Interviewer: What is the target, and where does the antibody sit?

Designer: It is a type 3 secretion system pilotin from Gammaproteobacteria. The antibody Fv covers an arginine-rich set of strands and nearby loops. All structures and changes in binding here are predictions, not measurements.

Interviewer: The target sequence is: MLLPLALLLGGCVSQPAPMSPKVTVGGSVGGVSLQARQAQLRLRLYAVVQGRMQTIAERRYRVSGLPLRYAFDLEVDRLEGEALYLRTELSWVGVAAVQASAWQQVAAGVDERVRLVRRDCFPNCTAARPEERSGND

The starting antibody is: VH: EVQLVESGGGLVQPGGSLRLSCEASEITFGNSFMNWVRQAPGKGLEWVSIIDGDGLTLYADSVKGRFTISRDNSKNTMYLQMNSLRAEDTAVYYCARGDVSFVLDFWGQGTLVTVSS VL: QSVLTQPPSVSAAPGQKVTISCSGSSSNIGGNNVSWYQQLPGTAPKLLIYDNNVRPSGIPDRFSGSKSGTSATLGITGLQTGDEADYYCGTEDDSVLRGVFGGGTKLTVL

Folding the sequences together gives this model.
């Protein structure tokens, strides 16, 4: 038996307003070994709007292993039937250089597996050692 | 050795059409973003168009509706169909391979398009 | 007008050091990595630096790059007459998969 929630919350406090209808774009990221390093995954979700590509969401994850489960919870009206694309970039924590990446079309309600493709410099796409005469990076 | 070779440039009158080709060797187009970048005489680089592995196409506003990028992965070739050409389209047209981060790591030697009466 | 701003020209003597700046905004350089391209006279552009400061194979270590905030800098030390070229910064805009370039900087080695 449920007690009246209003009595526990001071009477007039209602449930939070229902959120707008949402859909999920999500799945897993894999395809490379992190080689016992800490990494950051930057996932950007894009929609094509009138022939222009626009970022509609971004997620960042710090990970010590793959696969990673990711999710974007989006309001349905933001999608408007547009094609969606997912950009995934892997870098080591503290290093801006991208080690591996992926690009693919995605759909809400589909378990979208991301297979990272290594750059030629993987796993050492690090900053070049600065010249001593050039000073700081 | 990776090479990108453009062809199809030439002299054309305003309102005319040309089709440029870019053929790659030693790489596949399938997973690459392929780009057209142009350079008017004495000017800087201007991005024109991109096509991804799934056939998504994007265009600079200056060419939208007049130019069409396409690819044929079985021939390892990208195309730029240029219609309704204008004098300001006069440039060397480069094809360039990029990744998802717009790092253009291979460039062709370019093909000259001259639009003049 | 270019989205990214570079000085139109720089010059220095052989053996000296120069820097070339590239100014953008939060929507491009601020959120994205920067590449640099070298264009020798009469030739196609060539990737010189990517991801702010990474040199591709074959690029000597006297070329360096950095990024801070919405600006990027290319450094060249030990200038040689063969470095005389146009230099372009490039990046993307956060809102679209579109490359943007600076207007270019002509390096003259005197």
């Amino acid at each position: 038996m449920l007690l009246p929630l209003a009595l526990l919350l001071g009477g007039c406090v209602s449930q939070p307003a229902p959120m707008s209808p949402k859909v999920t774009v999500g799945g897993s990221v894999g395809g490379v070994s992190l080689q016992a390093r800490q990494a950051q995954l930057r996932l950007r979700l894009y929609a094509v709007v009138q022939g222009r590509m626009q970022t509609i969401a971004e997620r960042r994850y710090r990970v010590s292993g793959l696969p990673l489960r990711y999710a974007f919870d989006l309001e349905v009206d933001r999608l408007e039937g547009e094609a969606l694309y997912l950009r995934t970039e892997l870098s080591w924590v503290g290093v801006a250089a991208v080690q591996a990446s992926a690009w693919q079309q995605v759909a809400a309600g589909v378990d979208e597996r991301v297979r990272l493709v290594r750059r030629d410099c993987f796993p050492n796409c690090t900053a070049a050692r600065p010249e001593e005469r050039s000073g700081n990076d | 050795e990776v090479q990108l070779v453009e062809s199809g440039g030439g002299l054309v009158q305003p309102g005319g059409s040309l089709r440029l080709s870019c053929e790659a060797s030693e790489i596949t187009f399938g997973n690459s973003f392929m780009n057209w970048v142009r350079q008017a005489p004495g000017k800087g680089l201007e991005w024109v168009s991109i096509i991804d592995g799934d056939g998504l196409t994007l265009y600079a506003d200056s060419v939208k509706g007049r130019f069409t990028i396409s690819r044929d992965n079985s021939k390892n070739t990208m195309y730029l169909q240029m219609n309704s050409l204008r004098a300001e389209d006069t440039a060397v047209y480069y094809c360039a391979r990029g990744d998802v981060s717009f790092v253009l790591d291979f460039w062709g030697q370019g093909t000259l398009v001259t639009v003049s009466s | 007008q270019s989205v990214l701003t570079q000085p139109p020209s720089v010059s220095a003597a052989p053996g000296q050091k120069v820097t070339i700046s590239c100014s953008g905004s939060s929507s491009n350089i601020g959120g994205n990595n920067v590449s640099w391209y070298q264009q020798l006279p009469g030739t196609a552009p060539k990737l010189l630096i990517y991801d702010n400061n990474v040199r591709p194979s074959g690029i000597p270590d006297r070329f360096s790059g950095s990024k801070s905030g919405t600006s990027a800098t290319l450094g060249i030390t030990g200038l040689q007459t063969g470095d005389e070229a146009d230099y372009y910064c490039g990046t993307e805009d956060d809102s679209v998969l579109r490359g943007v370039f600076g207007g270019g900087t002509k390096l003259t080695v005197l």

Numbering is sequential along each chain. H: and L: mark the heavy and light chains, and target residues have no prefix. What happens with L:S95T and L:L97F?

Designer: In CDR-L3, L:Ser95 makes a backbone hydrogen bond with Thr55, and L:Leu97 rests against Trp103. The pair is predicted to be advantageous and becomes the current lead. L:Thr95 keeps the bond, while L:Phe97 meets Tyr46 and Met53 and bonds to the Met53 backbone. This closer fit may outweigh some lost heavy-chain contacts, though neither mutation can take sole credit.

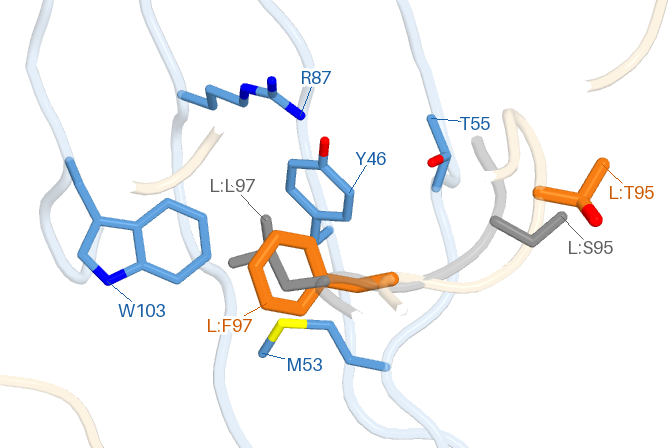
L:L97F and L:S95T near Tyr46, Met53, Thr55 and Trp103, with old side chains gray, new ones orange and target residues blue. Only one of the repeated predictions is pictured each time, with dashes for its possible hydrogen bonds; the text follows the consensus of the predictions, so the two can differ.

Interviewer: What about H:S101W with L:F97Y?

Designer: H:Ser101, in CDR-H3, only grazes Arg87, Glu89 and Arg119, while L:Phe97 lies against Tyr46 and Met53. Predicted binding is far weaker, so the current lead stays. No reliable arrangement emerges. Tryptophan may be too bulky there, but the tyrosine could also contribute.

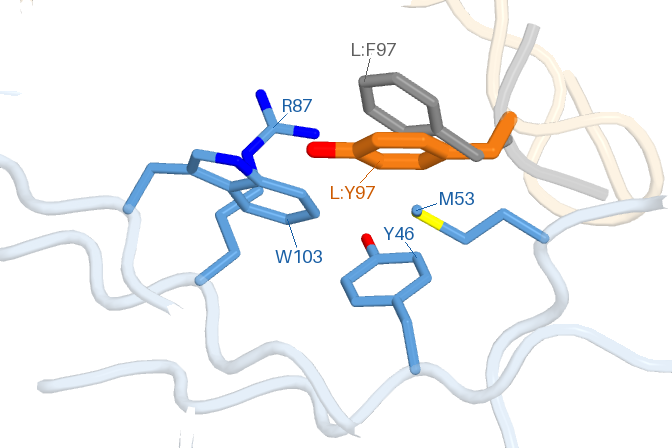
L:F97Y with Tyr46, Met53, Arg87 and Trp103.

Interviewer: And L:F97K alone?

Designer: That replaces the ring against Tyr46 and Met53 with a charged chain. It is predicted to be very damaging and is dropped. The complex cannot be placed with confidence; lysine probably suits neither the hydrophobic patch nor the nearby arginines.

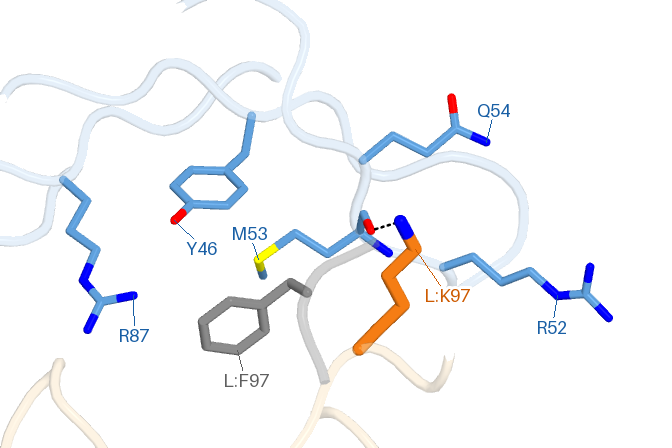
L:F97K with Tyr46, Arg52, Met53 and Arg87.

Interviewer: What does L:Y50H do?

Designer: L:Tyr50, a framework residue beside CDR-L2, leans on Arg119. The mutation is predicted to be helpful and joins the current lead. Histidine itself only brushes Arg119 and Cys121, but L:Val54 now reaches Cys125, L:Asn32 bonds to Arg42, and the H:Val100 backbone regains a bond to Arg87. A smaller ring may let its surroundings settle closer.

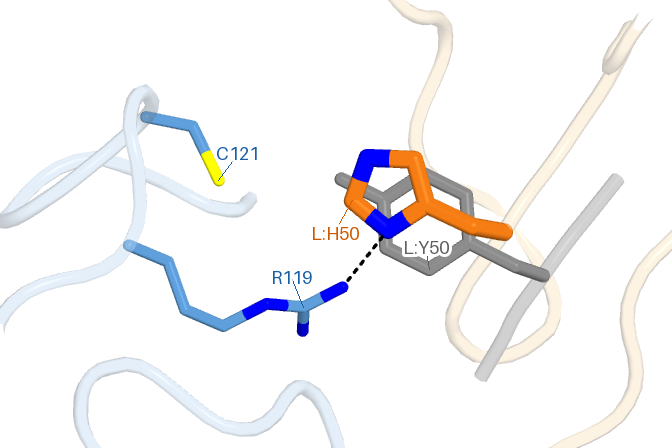
L:Y50H with Arg119 and Cys121.

Interviewer: How do L:N33Q and L:E92D fare?

Designer: L:Asn33, in CDR-L1, bonds to the Ala96 backbone, and L:Glu92, in CDR-L3, forms salt bridges with Arg44 and Arg87. Predicted binding is weaker, and neither is kept. The longer glutamine loses its bond, the shorter aspartate reaches only Arg87, and several hydrogen bonds elsewhere disappear. Length seems to matter even when the chemistry is conserved.

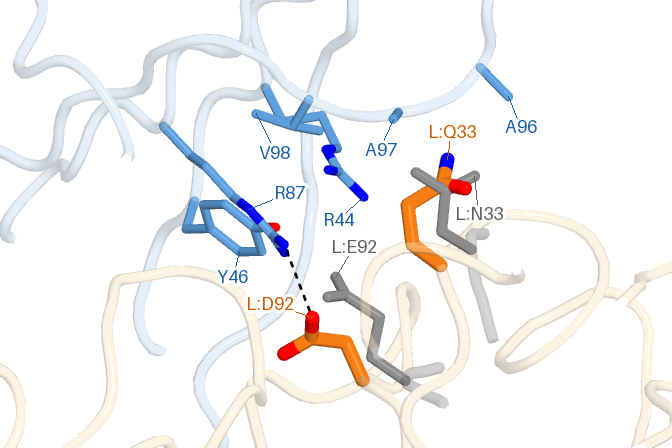
L:N33Q and L:E92D with Arg44, Arg87 and Ala96.

Interviewer: What about L:V54H?

Designer: L:Val54, in CDR-L2, touches Cys125 and Thr126. This variant is predicted to be harmful, so valine stays. Histidine keeps Cys125 but trades Thr126 for Cys121. Its polar ring may be a poorer partner for the nonpolar cysteines.

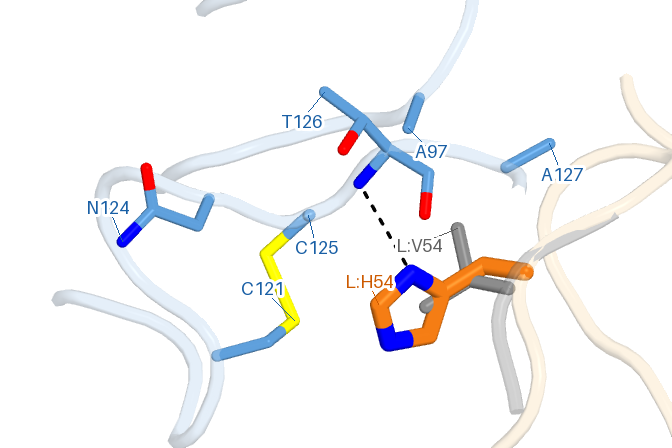
L:V54H with Cys121, Cys125 and Thr126.

Interviewer: And H:D99E with L:H50E?

Designer: H:Asp99, in CDR-H3, forms a salt bridge with Arg119, which L:His50 lightly touches. The pair is predicted to be severely damaging and is set aside. L:Glu50 gains a bridge to Arg119, but H:Glu99 holds no lasting contact, and L:Asn32 and L:Val54 lose their hold on Arg42 and Cys125. With L:Asp51 already at Arg119, another acid may crowd the site with negative charge.

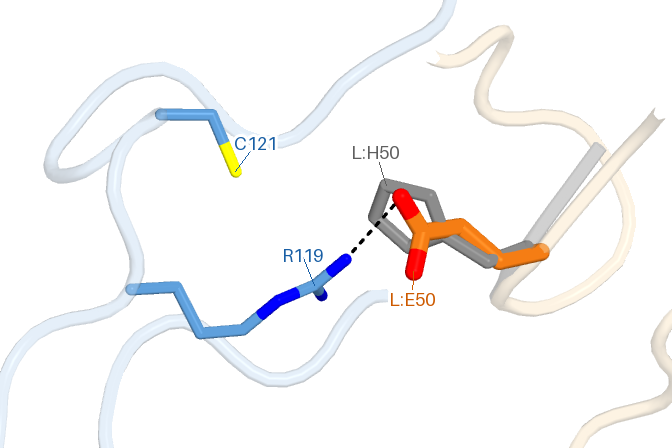
L:H50E with Arg119 and Cys121.

Interviewer: What comes of L:G31R with L:D51Y?

Designer: The L:Gly31 backbone bonds to Arg42. L:Asp51 touches Ala97, bonds to the Val98 backbone and pairs with Arg119. Predicted binding is much weaker, and the current lead stands. L:Arg31 finds Glu58 but sits close to Arg42 and Arg60. L:Tyr51 touches Ala96 and Ala97 and hydrogen-bonds to Arg119, but the salt bridge and Val98 bond are gone. The antibody shifts, plausibly through both repulsion and a lost anchor.

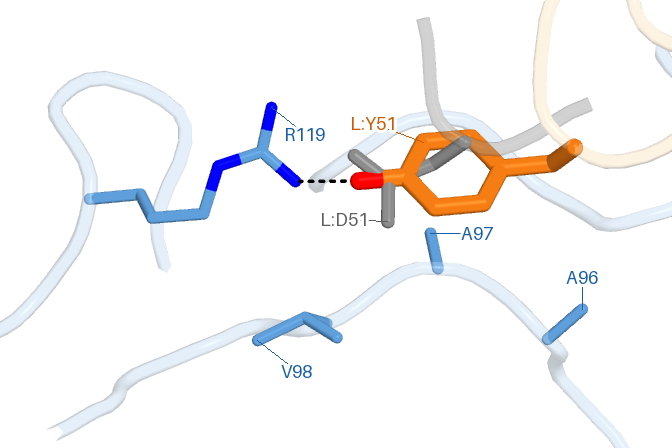
L:D51Y with Ala96, Ala97, Val98 and Arg119.

Interviewer: How about L:V96N with L:F97Y?

Designer: L:Val96 skims Arg52, Met53 and Thr55. L:Phe97 by now nestles among Tyr46, Met53, Arg87 and Trp103, with its backbone bonded to Met53. The combination is predicted to be harmful and is not kept. Asparagine makes little contact. Tyrosine keeps the ring's neighbors, but the backbone bonds to Met53 and Thr55 vanish. New heavy-chain contacts with Arg119 and Asp120 apparently cannot compensate for loosening CDR-L3.

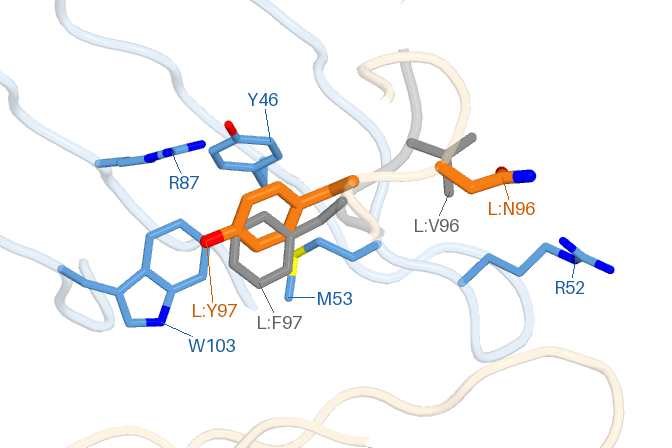
L:F97Y and L:V96N with Tyr46, Arg52, Met53 and Trp103.

Interviewer: What happens with H:L58V and L:N32E?

Designer: H:Leu58, in CDR-H2, touches Met53, and L:Asn32 hydrogen-bonds to Arg42 and Arg44. Predicted binding is stronger, and both enter the current lead. Valine still meets Met53, while glutamate forms salt bridges with both arginines, although L:Glu92 gives up Arg44 and L:Asp94 gives up Arg42. Better charge pairing is a likely explanation, but no variant separates the two mutations.

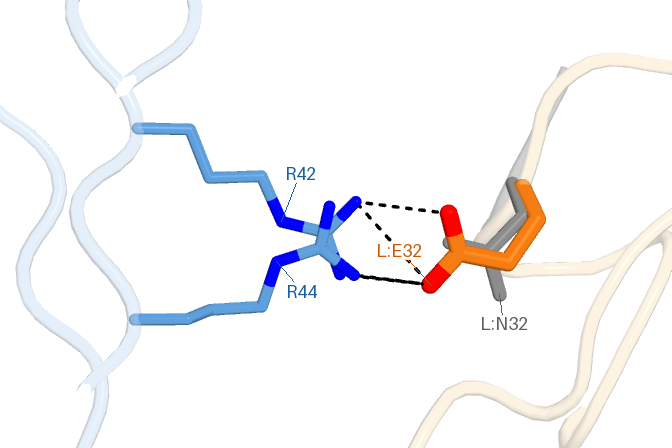
L:N32E with Arg42 and Arg44.

Interviewer: And H:D52E with L:R55Y?

Designer: H:Asp52 touches and hydrogen-bonds to Trp103. L:Arg55 bonds to the Ala127 backbone but lies near the like-charged Arg129. Predicted binding is essentially unchanged, so neither is adopted. Both hydrogen bonds go, though glutamate still touches Trp103 and tyrosine settles against Arg129. CDR-H3 gains some contacts while CDR-H2 leaves Met53, so gains and losses may cancel.

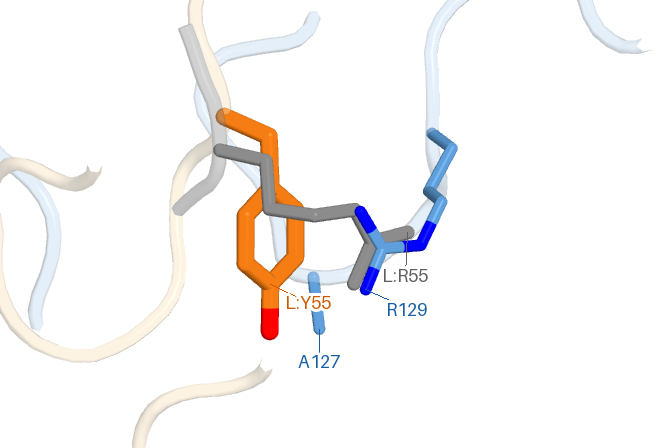
L:R55Y with Ala127 and Arg129.

Interviewer: What does L:V54I do?

Designer: It slightly enlarges the valine against Cys125 and Thr126. That is predicted to be harmless, with no gain, so the current lead stays. Isoleucine has the same partners, and its extra carbon seems to add little.

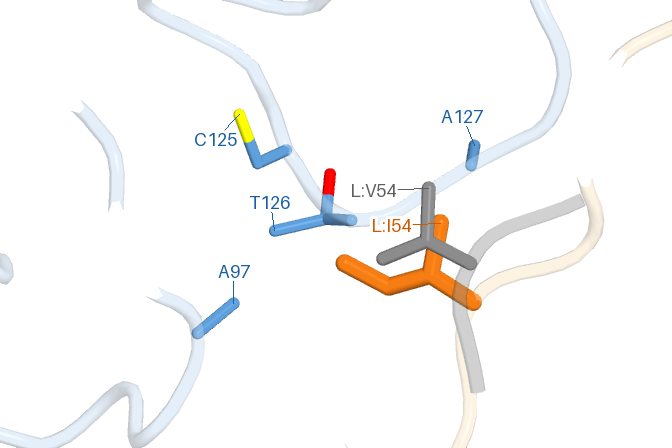
L:V54I with Cys125 and Thr126.

Interviewer: What about H:L56Y with L:N33F?

Designer: H:Leu56 fits among Met53, Tyr85 and Trp103, and L:Asn33 bonds to the Ala96 backbone. Together they are predicted to be highly damaging, and both are discarded. There is no dependable structure to inspect. Either ring could be too large, and phenylalanine's side chain cannot make asparagine's hydrogen bond.

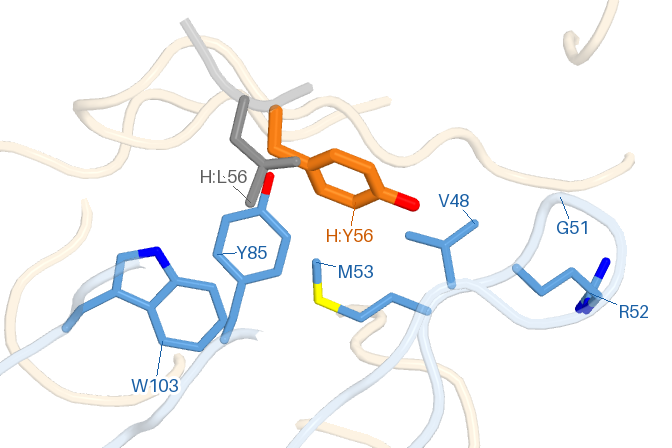
H:L56Y with Met53, Tyr85 and Trp103.

Interviewer: And L:N33Y with L:N52Y?

Designer: Both residues face Ala96: L:Asn33 bonds to its backbone, and L:Asn52 only grazes it. Predicted binding falls far below the current lead's, so neither is retained. Yet L:Tyr33 keeps the bond and lies along Ala96, Ala97 and Val98, while L:Tyr52 touches Ala96. H:Val100 loses its bond to Arg87, but the contacts do not explain so large a drop.

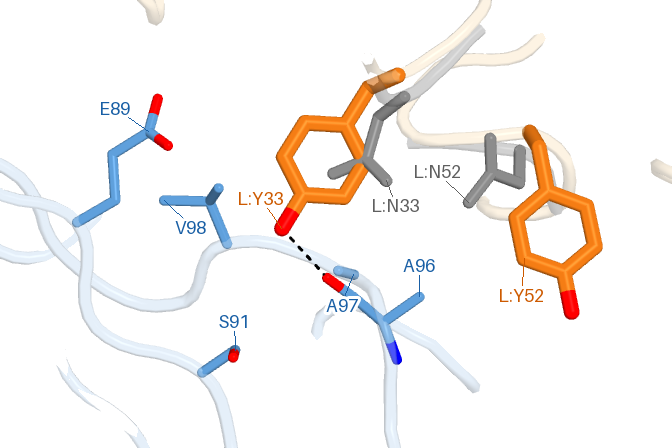
L:N33Y and L:N52Y with Ala96, Ala97 and Val98.

Interviewer: How do L:T95K and L:F97L fare?

Designer: L:Thr95 holds Thr55 through its backbone. L:Phe97 touches Tyr46, Met53 and Trp103 and bonds to the Met53 backbone. The pair is predicted to be tolerated, without improvement, and is not carried forward. Lysine and leucine preserve all those contacts, though H:Val58 leaves Met53 and L:Gly31 loses Arg42. This suggests that L:95 works mainly through its backbone, and that L:97 need not be aromatic.

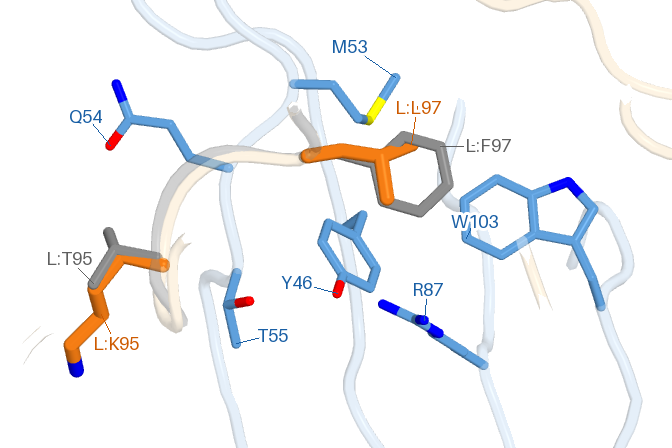
L:F97L and L:T95K with Tyr46, Met53, Thr55 and Trp103.

Interviewer: What about L:V54F?

Designer: That puts a ring where valine meets Cys125 and Thr126. Predicted binding stays about level, and valine remains. Phenylalanine keeps both partners and adds Cys121. Since it fits, histidine's difficulty was probably polarity rather than size.

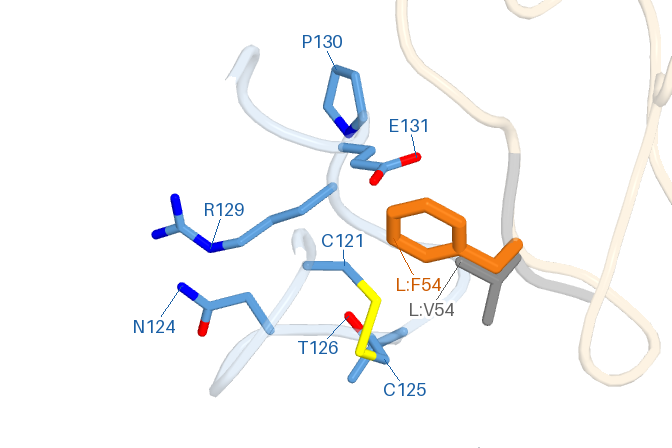
L:V54F with Cys121, Cys125 and Thr126.

Interviewer: Which design comes out best overall?

Designer: The one carrying H:L58V, L:N32E, L:Y50H, L:S95T and L:L97F. Its predicted binding is far stronger than the starting antibody's, and its interface is modelled with confidence.

Its sequence is: VH: EVQLVESGGGLVQPGGSLRLSCEASEITFGNSFMNWVRQAPGKGLEWVSIIDGDGLTVYADSVKGRFTISRDNSKNTMYLQMNSLRAEDTAVYYCARGDVSFVLDFWGQGTLVTVSS VL: QSVLTQPPSVSAAPGQKVTISCSGSSSNIGGENVSWYQQLPGTAPKLLIHDNNVRPSGIPDRFSGSKSGTSATLGITGLQTGDEADYYCGTEDDTVFRGVFGGGTKLTVL

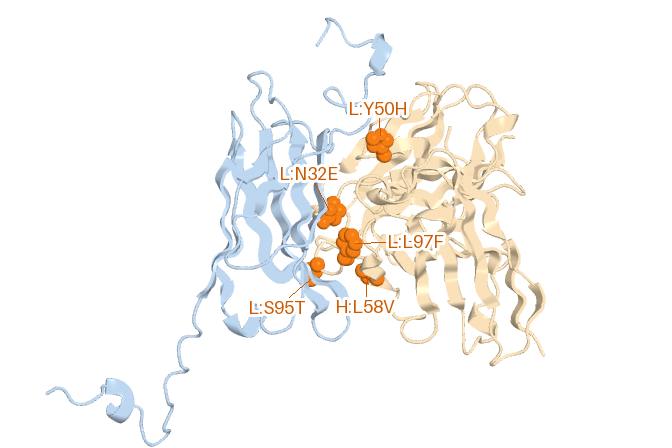
The final complex, with the target pale blue, the antibody pale orange and side chains that differ from the start as orange spheres.

Interviewer: So what does this target want from a binder?

Designer: The predictions favor acids placed to reach its arginines: L:Glu32 for Arg42 and Arg44, L:Glu92 for Arg87, and H:Asp99 and L:Asp51 for Arg119. Histidine is preferred to tyrosine at L:50, and it hydrogen-bonds to Arg119 in the final model.

They also favor hydrophobic cover for Tyr46, Met53 and Trp103, supplied by phenylalanine or leucine at L:97 together with H:Phe33, H:Leu56 and H:Val58. Keep the CDR-L3 backbone bonds to Met53 and Thr55, asparagine at L:33 for Ala96, and a nonpolar side chain at L:54.

Avoid lysine at L:97 and histidine at L:54. The predictions also discourage crowding Arg119 with acids, bringing positive charge near Arg42, and adding bulky rings beside Ala96 or at H:56 and H:101, though those cautions all rest on paired mutations.